# Fitting a Helical Minibinder to a DUF3127 Protein

Our binder covers a surface made mostly of beta strands, where exposed aromatic rings lie among charged and polar side chains. That surface belongs to a bacterial DUF3127 domain-containing protein.

Here is the target: MFEITGTIKKIFDEQTFGSGFNKREFVLTIEDGRFPQDIKFECVKDKVSLLASLNPGDKAKVSFDLRGREWKENYYVNLNAWKIEPVDASPDAPPPEDDGAPLPEEPGETINDDDVPF

And here is the starting binder, a helical protein of 68 residues: SLYEAIVYAKLQPAIKVIEKFEEQGGTKEAAREAIDEIDKQAEENEEYALFPNEVNSMIMYLESVIEQ

Every structure and binding effect we discuss is computed, not measured. Each variant is made from the best design so far, which we call the reference, and is compared with it. Mutations are always in the binder.

## S57T

Ser57, on the binder's fourth helix, lies against the target's Phe21 and hydrogen-bonds to its Lys23, Glu42 and Asn78. S57T is expected to weaken the complex, so we keep serine. Threonine reaches the target's Val44 but loses the Lys23 bond, perhaps because its extra methyl disturbs a close polar fit.

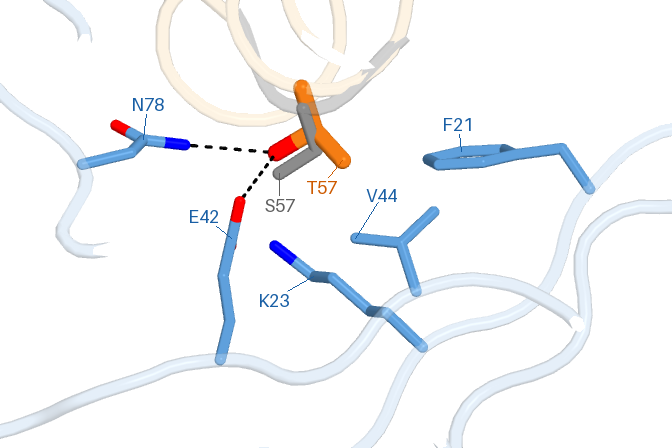
S57T beside target Phe21, Lys23 and Glu42, with the old side chain gray, the new one orange and target residues blue. Only one of the repeated predictions is pictured each time, with dashes for its possible hydrogen bonds; the text goes by what most predictions agree on, which may be fewer bonds.

## M60F

One turn along, Met60 rests on the target's Arg67, Asn78 and Asn80. Predicted binding by the M60F variant surpasses that of the reference, and we carry it forward. The ring gives up Asn80 and adds the target's Gly68 and Arg69. A flat ring plausibly fits the opening above a glycine, between arginines.

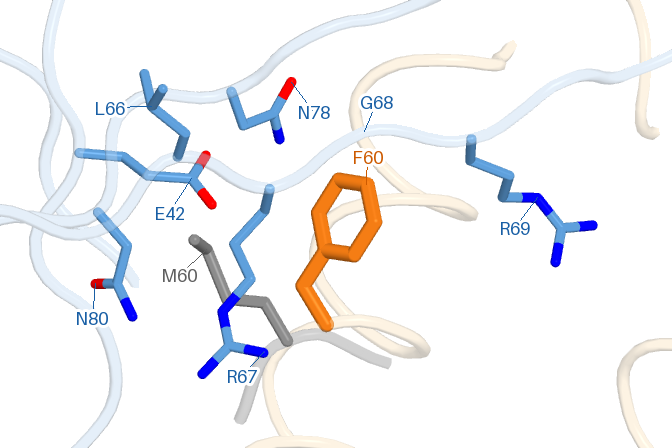
M60F among target Arg67, Gly68, Arg69 and Asn78.

## M58N

Met58, on the same helix, contacts the target's Phe21. The M58N variant's predicted affinity decreases sharply, so methionine stays. Asparagine still meets Phe21, but a short polar amide is probably a poor partner for that hydrophobic ring.

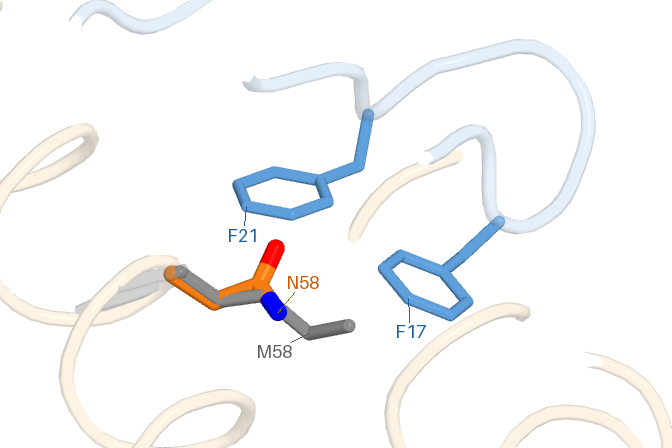
M58N with target Phe17 and Phe21.

## I18A

In the reference, Ile18 also meets the target's Phe21, from the first helix. We flag I18A for a predicted loss of affinity and set it aside. Alanine touches the target's Gly20 instead, and likely leaves Phe21 less well covered.

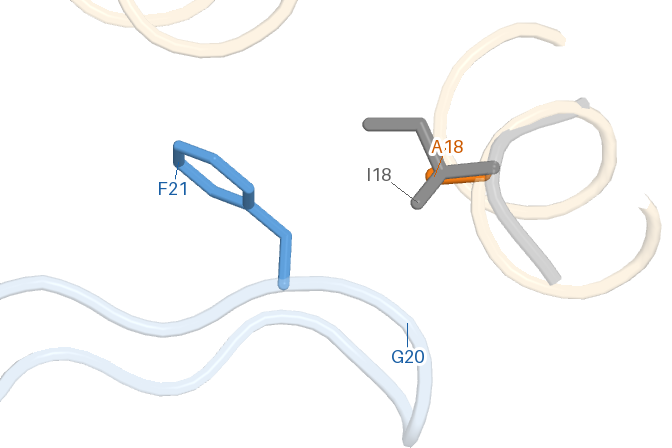
I18A next to target Gly20 and Phe21.

## S57L

Back to Ser57, which now hydrogen-bonds to the target's Lys23 and Glu42 beside Phe21. S57L is predicted to render the binder far less potent, and we discard it. This variant cannot be placed reliably on the target, so we can only infer that leucine is too bulky and misses serine's hydrogen bonds.

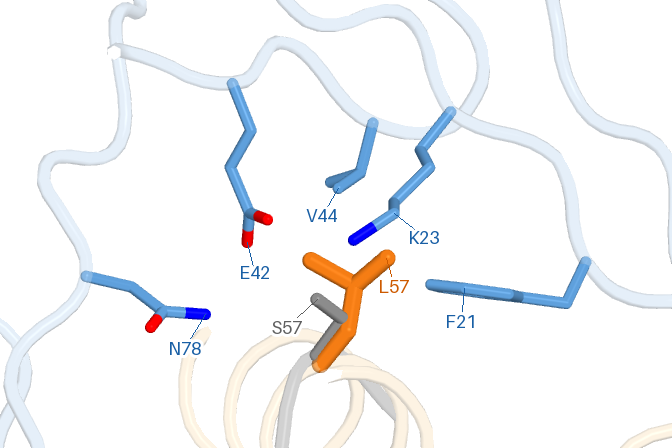
S57L laid onto the reference's pose, near target Phe21, Lys23 and Glu42.

## S57Q

Glutamine offers a longer polar side chain to Ser57's target partners, Lys23 and Glu42. S57Q is expected to weaken the complex greatly, so serine remains. Glutamine bonds to both and still touches Phe21, so lost contacts are no explanation. Accommodating its length may strain the interface.

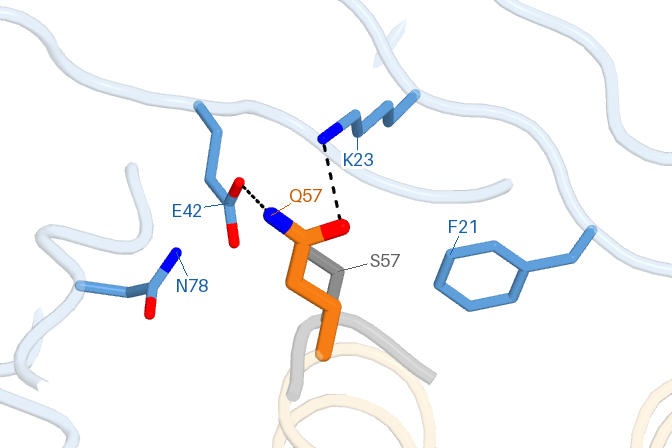
S57Q facing target Phe21, Lys23 and Glu42.

## Y48V

On the third helix, Tyr48 leans on the target's Trp71. Modelled binding by the Y48V variant resembles that of the reference, which we retain. Valine makes no lasting target contact, suggesting that this tyrosine is dispensable here, although a new contact between binder Met58 and target Phe17 could compensate.

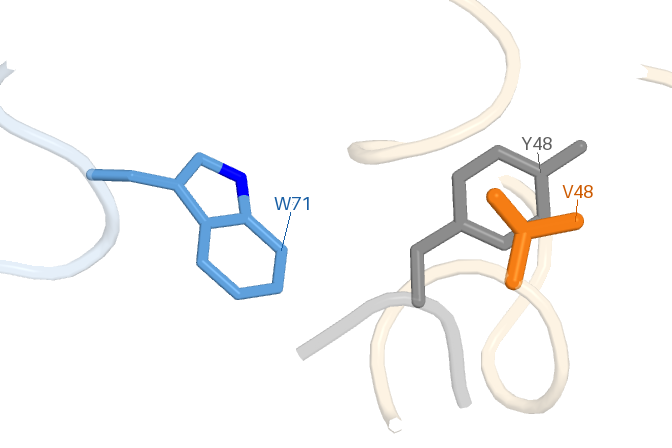
Y48V opposite target Trp71.

## E4H and S57Y

Glu4, on the first helix, touches the target's Gln15, while Ser57 holds the target's Lys23 and Glu42. With E4H and S57Y together, predicted affinity decreases steeply, and we take neither. No dependable arrangement of the complex emerges. Given the other large replacements for Ser57, tyrosine is the natural suspect, but we cannot separate the mutations.

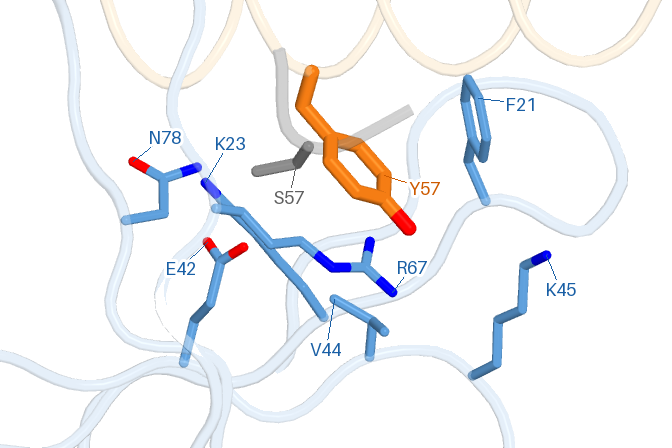
S57Y amid target Phe21, Lys23, Glu42 and Val44.

## E19S and S64N

Glu19, on the first helix, sits against the target's Gly20, and Ser64, on the fourth, grazes the target's Arg67. We flag E19S with S64N as making little predicted difference to affinity, so the reference stands. The new serine loosens contact with Gly20, while the asparagine hydrogen-bonds to Arg67. These changes may cancel, or both may be minor.

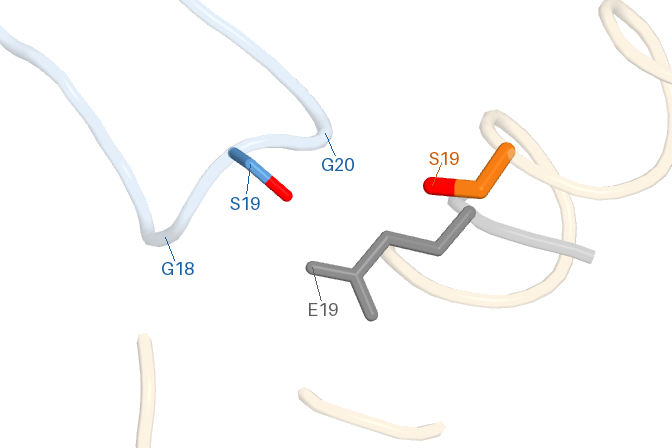
E19S by target Gly18, Ser19 and Gly20.

## S64E

Now Ser64 alone changes, at the fringe of the target's Arg67. S64E is predicted to leave the binder about equally potent, and we pass it over. Glutamate ends up near the target's Asp65, whose like charge might offset any attraction to the arginine.

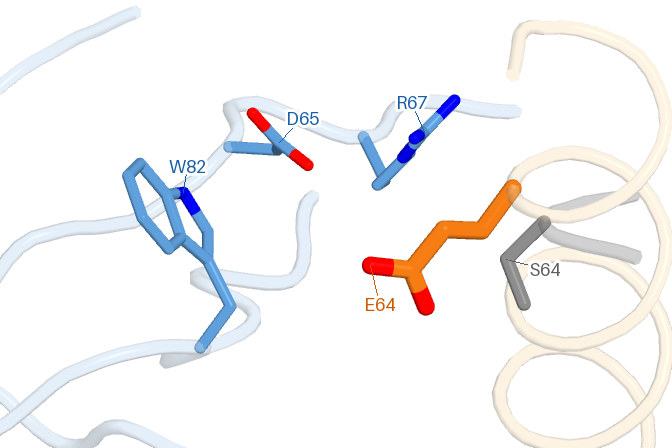
S64E near target Asp65, Arg67 and Trp82.

## Y61T

Tyr61, on the fourth helix, spans the target's Phe21, Val44 and Lys45. Note that Y61T is expected to weaken the complex severely, so we keep tyrosine. The variant's position on the target is uncertain, but threonine is presumably too small to cover this patch.

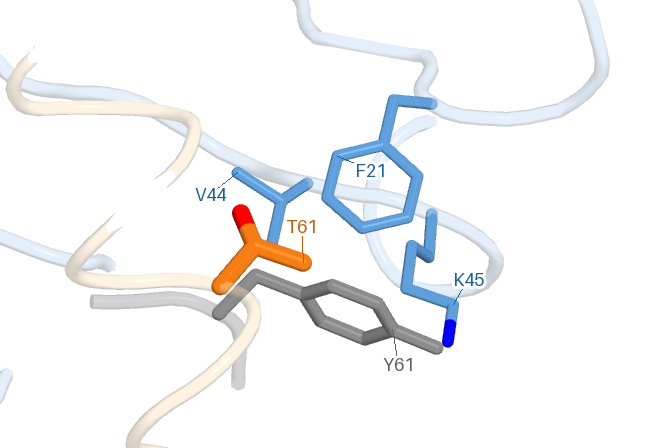
Y61T with target Phe21, Val44 and Lys45.

## N53E and S57T

Asn53, early in the fourth helix, brushes the target's Lys23 and Asn78, while Ser57 bonds to target Lys23 and Glu42. Predicted binding with N53E and S57T trails that of the reference, and both are dropped. Glutamate forms a salt bridge with the target's Lys40 but approaches its acidic Glu25. Threonine again loses Lys23 and could account for the loss by itself.

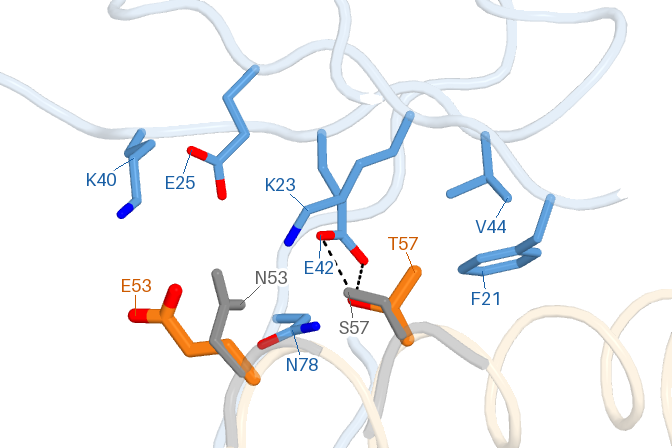
N53E and S57T near target Lys23, Glu25, Lys40 and Glu42.

## L2R

Leu2, at the start of the first helix, has no persistent contact with the target. The L2R variant's predicted affinity increases, making it our reference. Arginine has no persistent partner there either, so the contacts do not explain the gain.

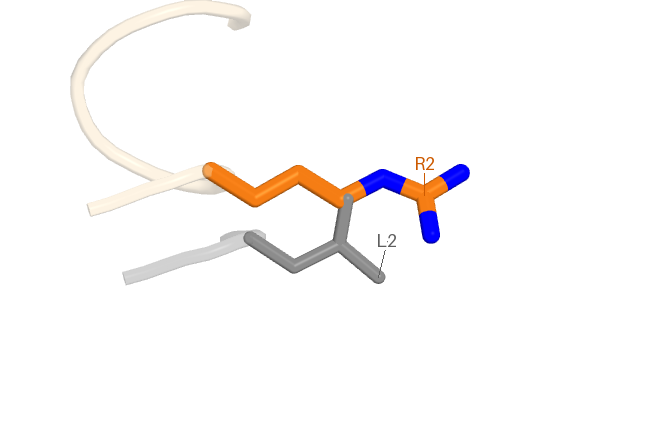
L2R, with no target residue close enough to draw.

## F60M

Phe60 covers the target's Arg67, Gly68, Arg69 and Asn78, and F60M puts the original residue back. We flag a large predicted affinity loss and retain phenylalanine. Methionine regains the target's Asn80 but leaves Gly68 and Arg69, and binder Asn56 loses a hydrogen bond to that arginine. Both directions of this swap suggest that the strand suits a ring.

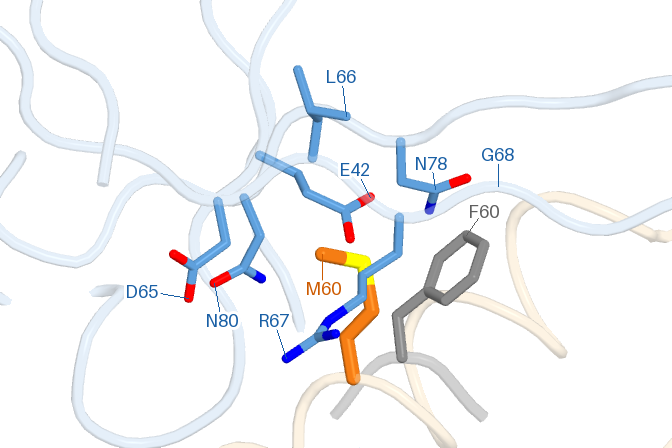
F60M beside target Arg67, Gly68, Asn78 and Asn80.

## I18N and N53R

In this reference, Ile18 only skims the target's Gly20, and Asn53 the target's Lys23. I18N with N53R is predicted to render the binder much less potent, so neither stays. The new asparagine settles against Gly20, but binder Ile15 loses that contact. Arginine pairs with the target's Glu25 while nearing its positive Lys40. Disturbed hydrophobic packing, charge repulsion or both could be responsible.

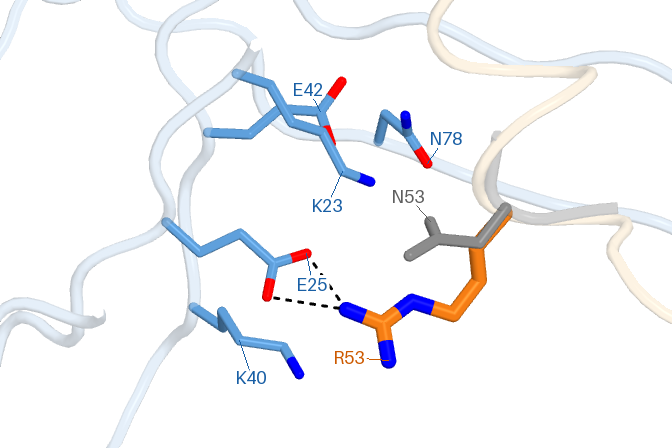
N53R near target Lys23, Glu25 and Lys40.

## N56M and S64G

On the fourth helix, Asn56 hydrogen-bonds to the target's Arg69, and Ser64 just reaches the target's Arg67. N56M with S64G is expected to strengthen the complex, and both enter the reference. Methionine lies across the target's Arg69, Trp71 and Tyr76, and binder Ala42 and Ile59 gain contacts with Trp71 and Arg69, respectively. Glycine remains peripheral. Broader hydrophobic packing is a plausible reason, though neither mutation is tested alone.

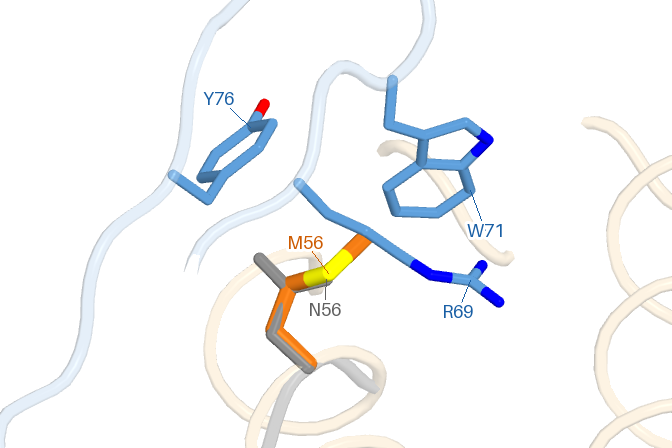
N56M with target Arg69, Trp71 and Tyr76.

## E22Y and Y48I

Glu22, on the first helix, makes a salt bridge with the target's Lys45, and Tyr48 contacts the target's Trp71. Computed binding with E22Y and Y48I falls far behind the reference, and we reject the pair. The new tyrosine touches target Gly20 and hydrogen-bonds to Lys45, while isoleucine hardly reaches Trp71. Other first-helix contacts with the target's Phe17 and Gly20 disappear. Since Y48V is tolerated in an earlier reference, the lost charge pair is a suspect, though an unproven one.

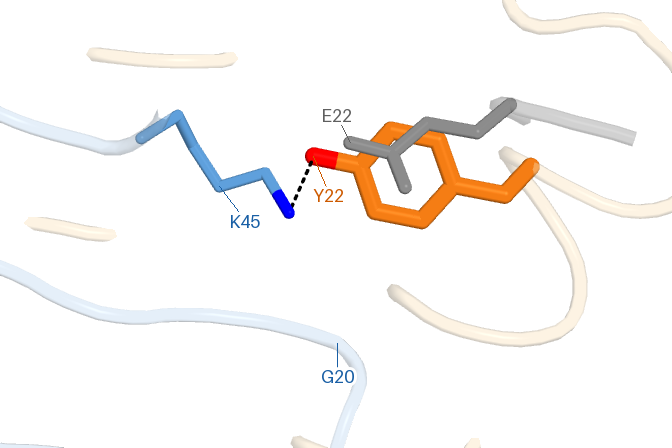
E22Y beside target Gly20 and Lys45.

## E19S

The binder's Glu19 now hydrogen-bonds to the target's Ser19 and the backbone of its Gly20. The E19S variant's predicted affinity is maintained, and the reference is unchanged. Serine loses both bonds and scarcely meets Gly20. Perhaps these bonds to a loop offer little over bonds to water.

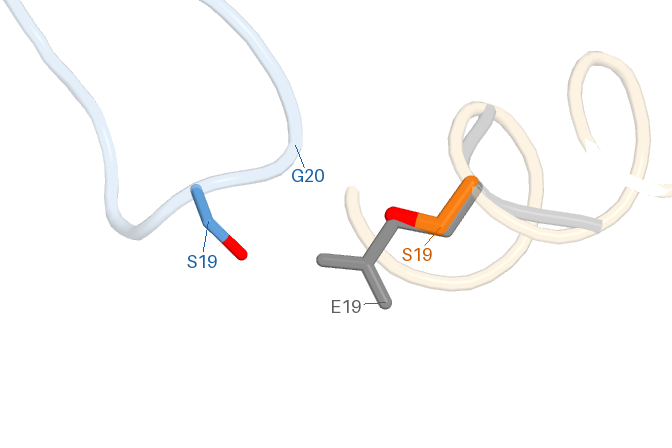
E19S next to target Ser19 and Gly20.

## L2R, N56M, M60F and S64G together

The best design carries these four mutations and is predicted to bind far better than the start, in a confidently modelled complex.

Here is its sequence: SRYEAIVYAKLQPAIKVIEKFEEQGGTKEAAREAIDEIDKQAEENEEYALFPNEVMSMIFYLEGVIEQ

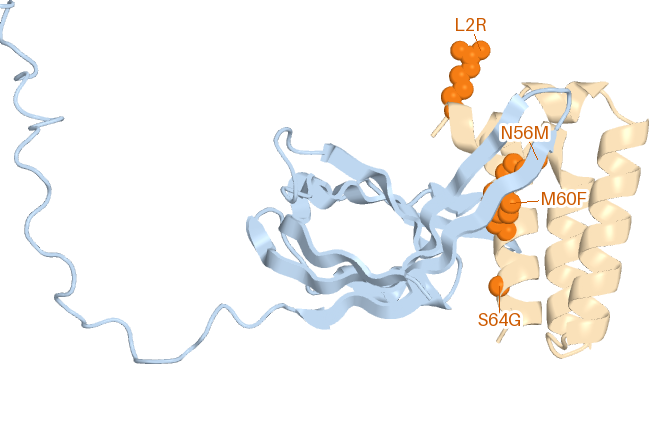
The whole final complex, with the target pale blue, the binder pale orange and side chains that differ from the start as orange spheres.

So what does this target want? The predictions favor an interface centered on the binder's fourth helix. Position 57 calls for a small serine bonded to the target's Lys23 and Glu42. Around the target's Phe21, they favor substantial hydrophobic or aromatic side chains: binder Ile18, Met58 and Tyr61. They prefer phenylalanine at 60, over the target's Gly68, and methionine at 56, toward the target's Trp71 and Tyr76, at least alongside binder Gly64. Arginine at binder position 2 is favored for no visible reason.

Binder positions 19 and 64 look tolerant, and 48 accepts valine, while keeping Glu22 opposite the target's Lys45 seems prudent. Either charge at binder position 53 meets both an attractive and a repulsive neighbor, though neither is tested alone. Above all, the predictions advise against enlarging Ser57, or making the binder's hydrophobic cover over the target's Phe21 smaller and more polar.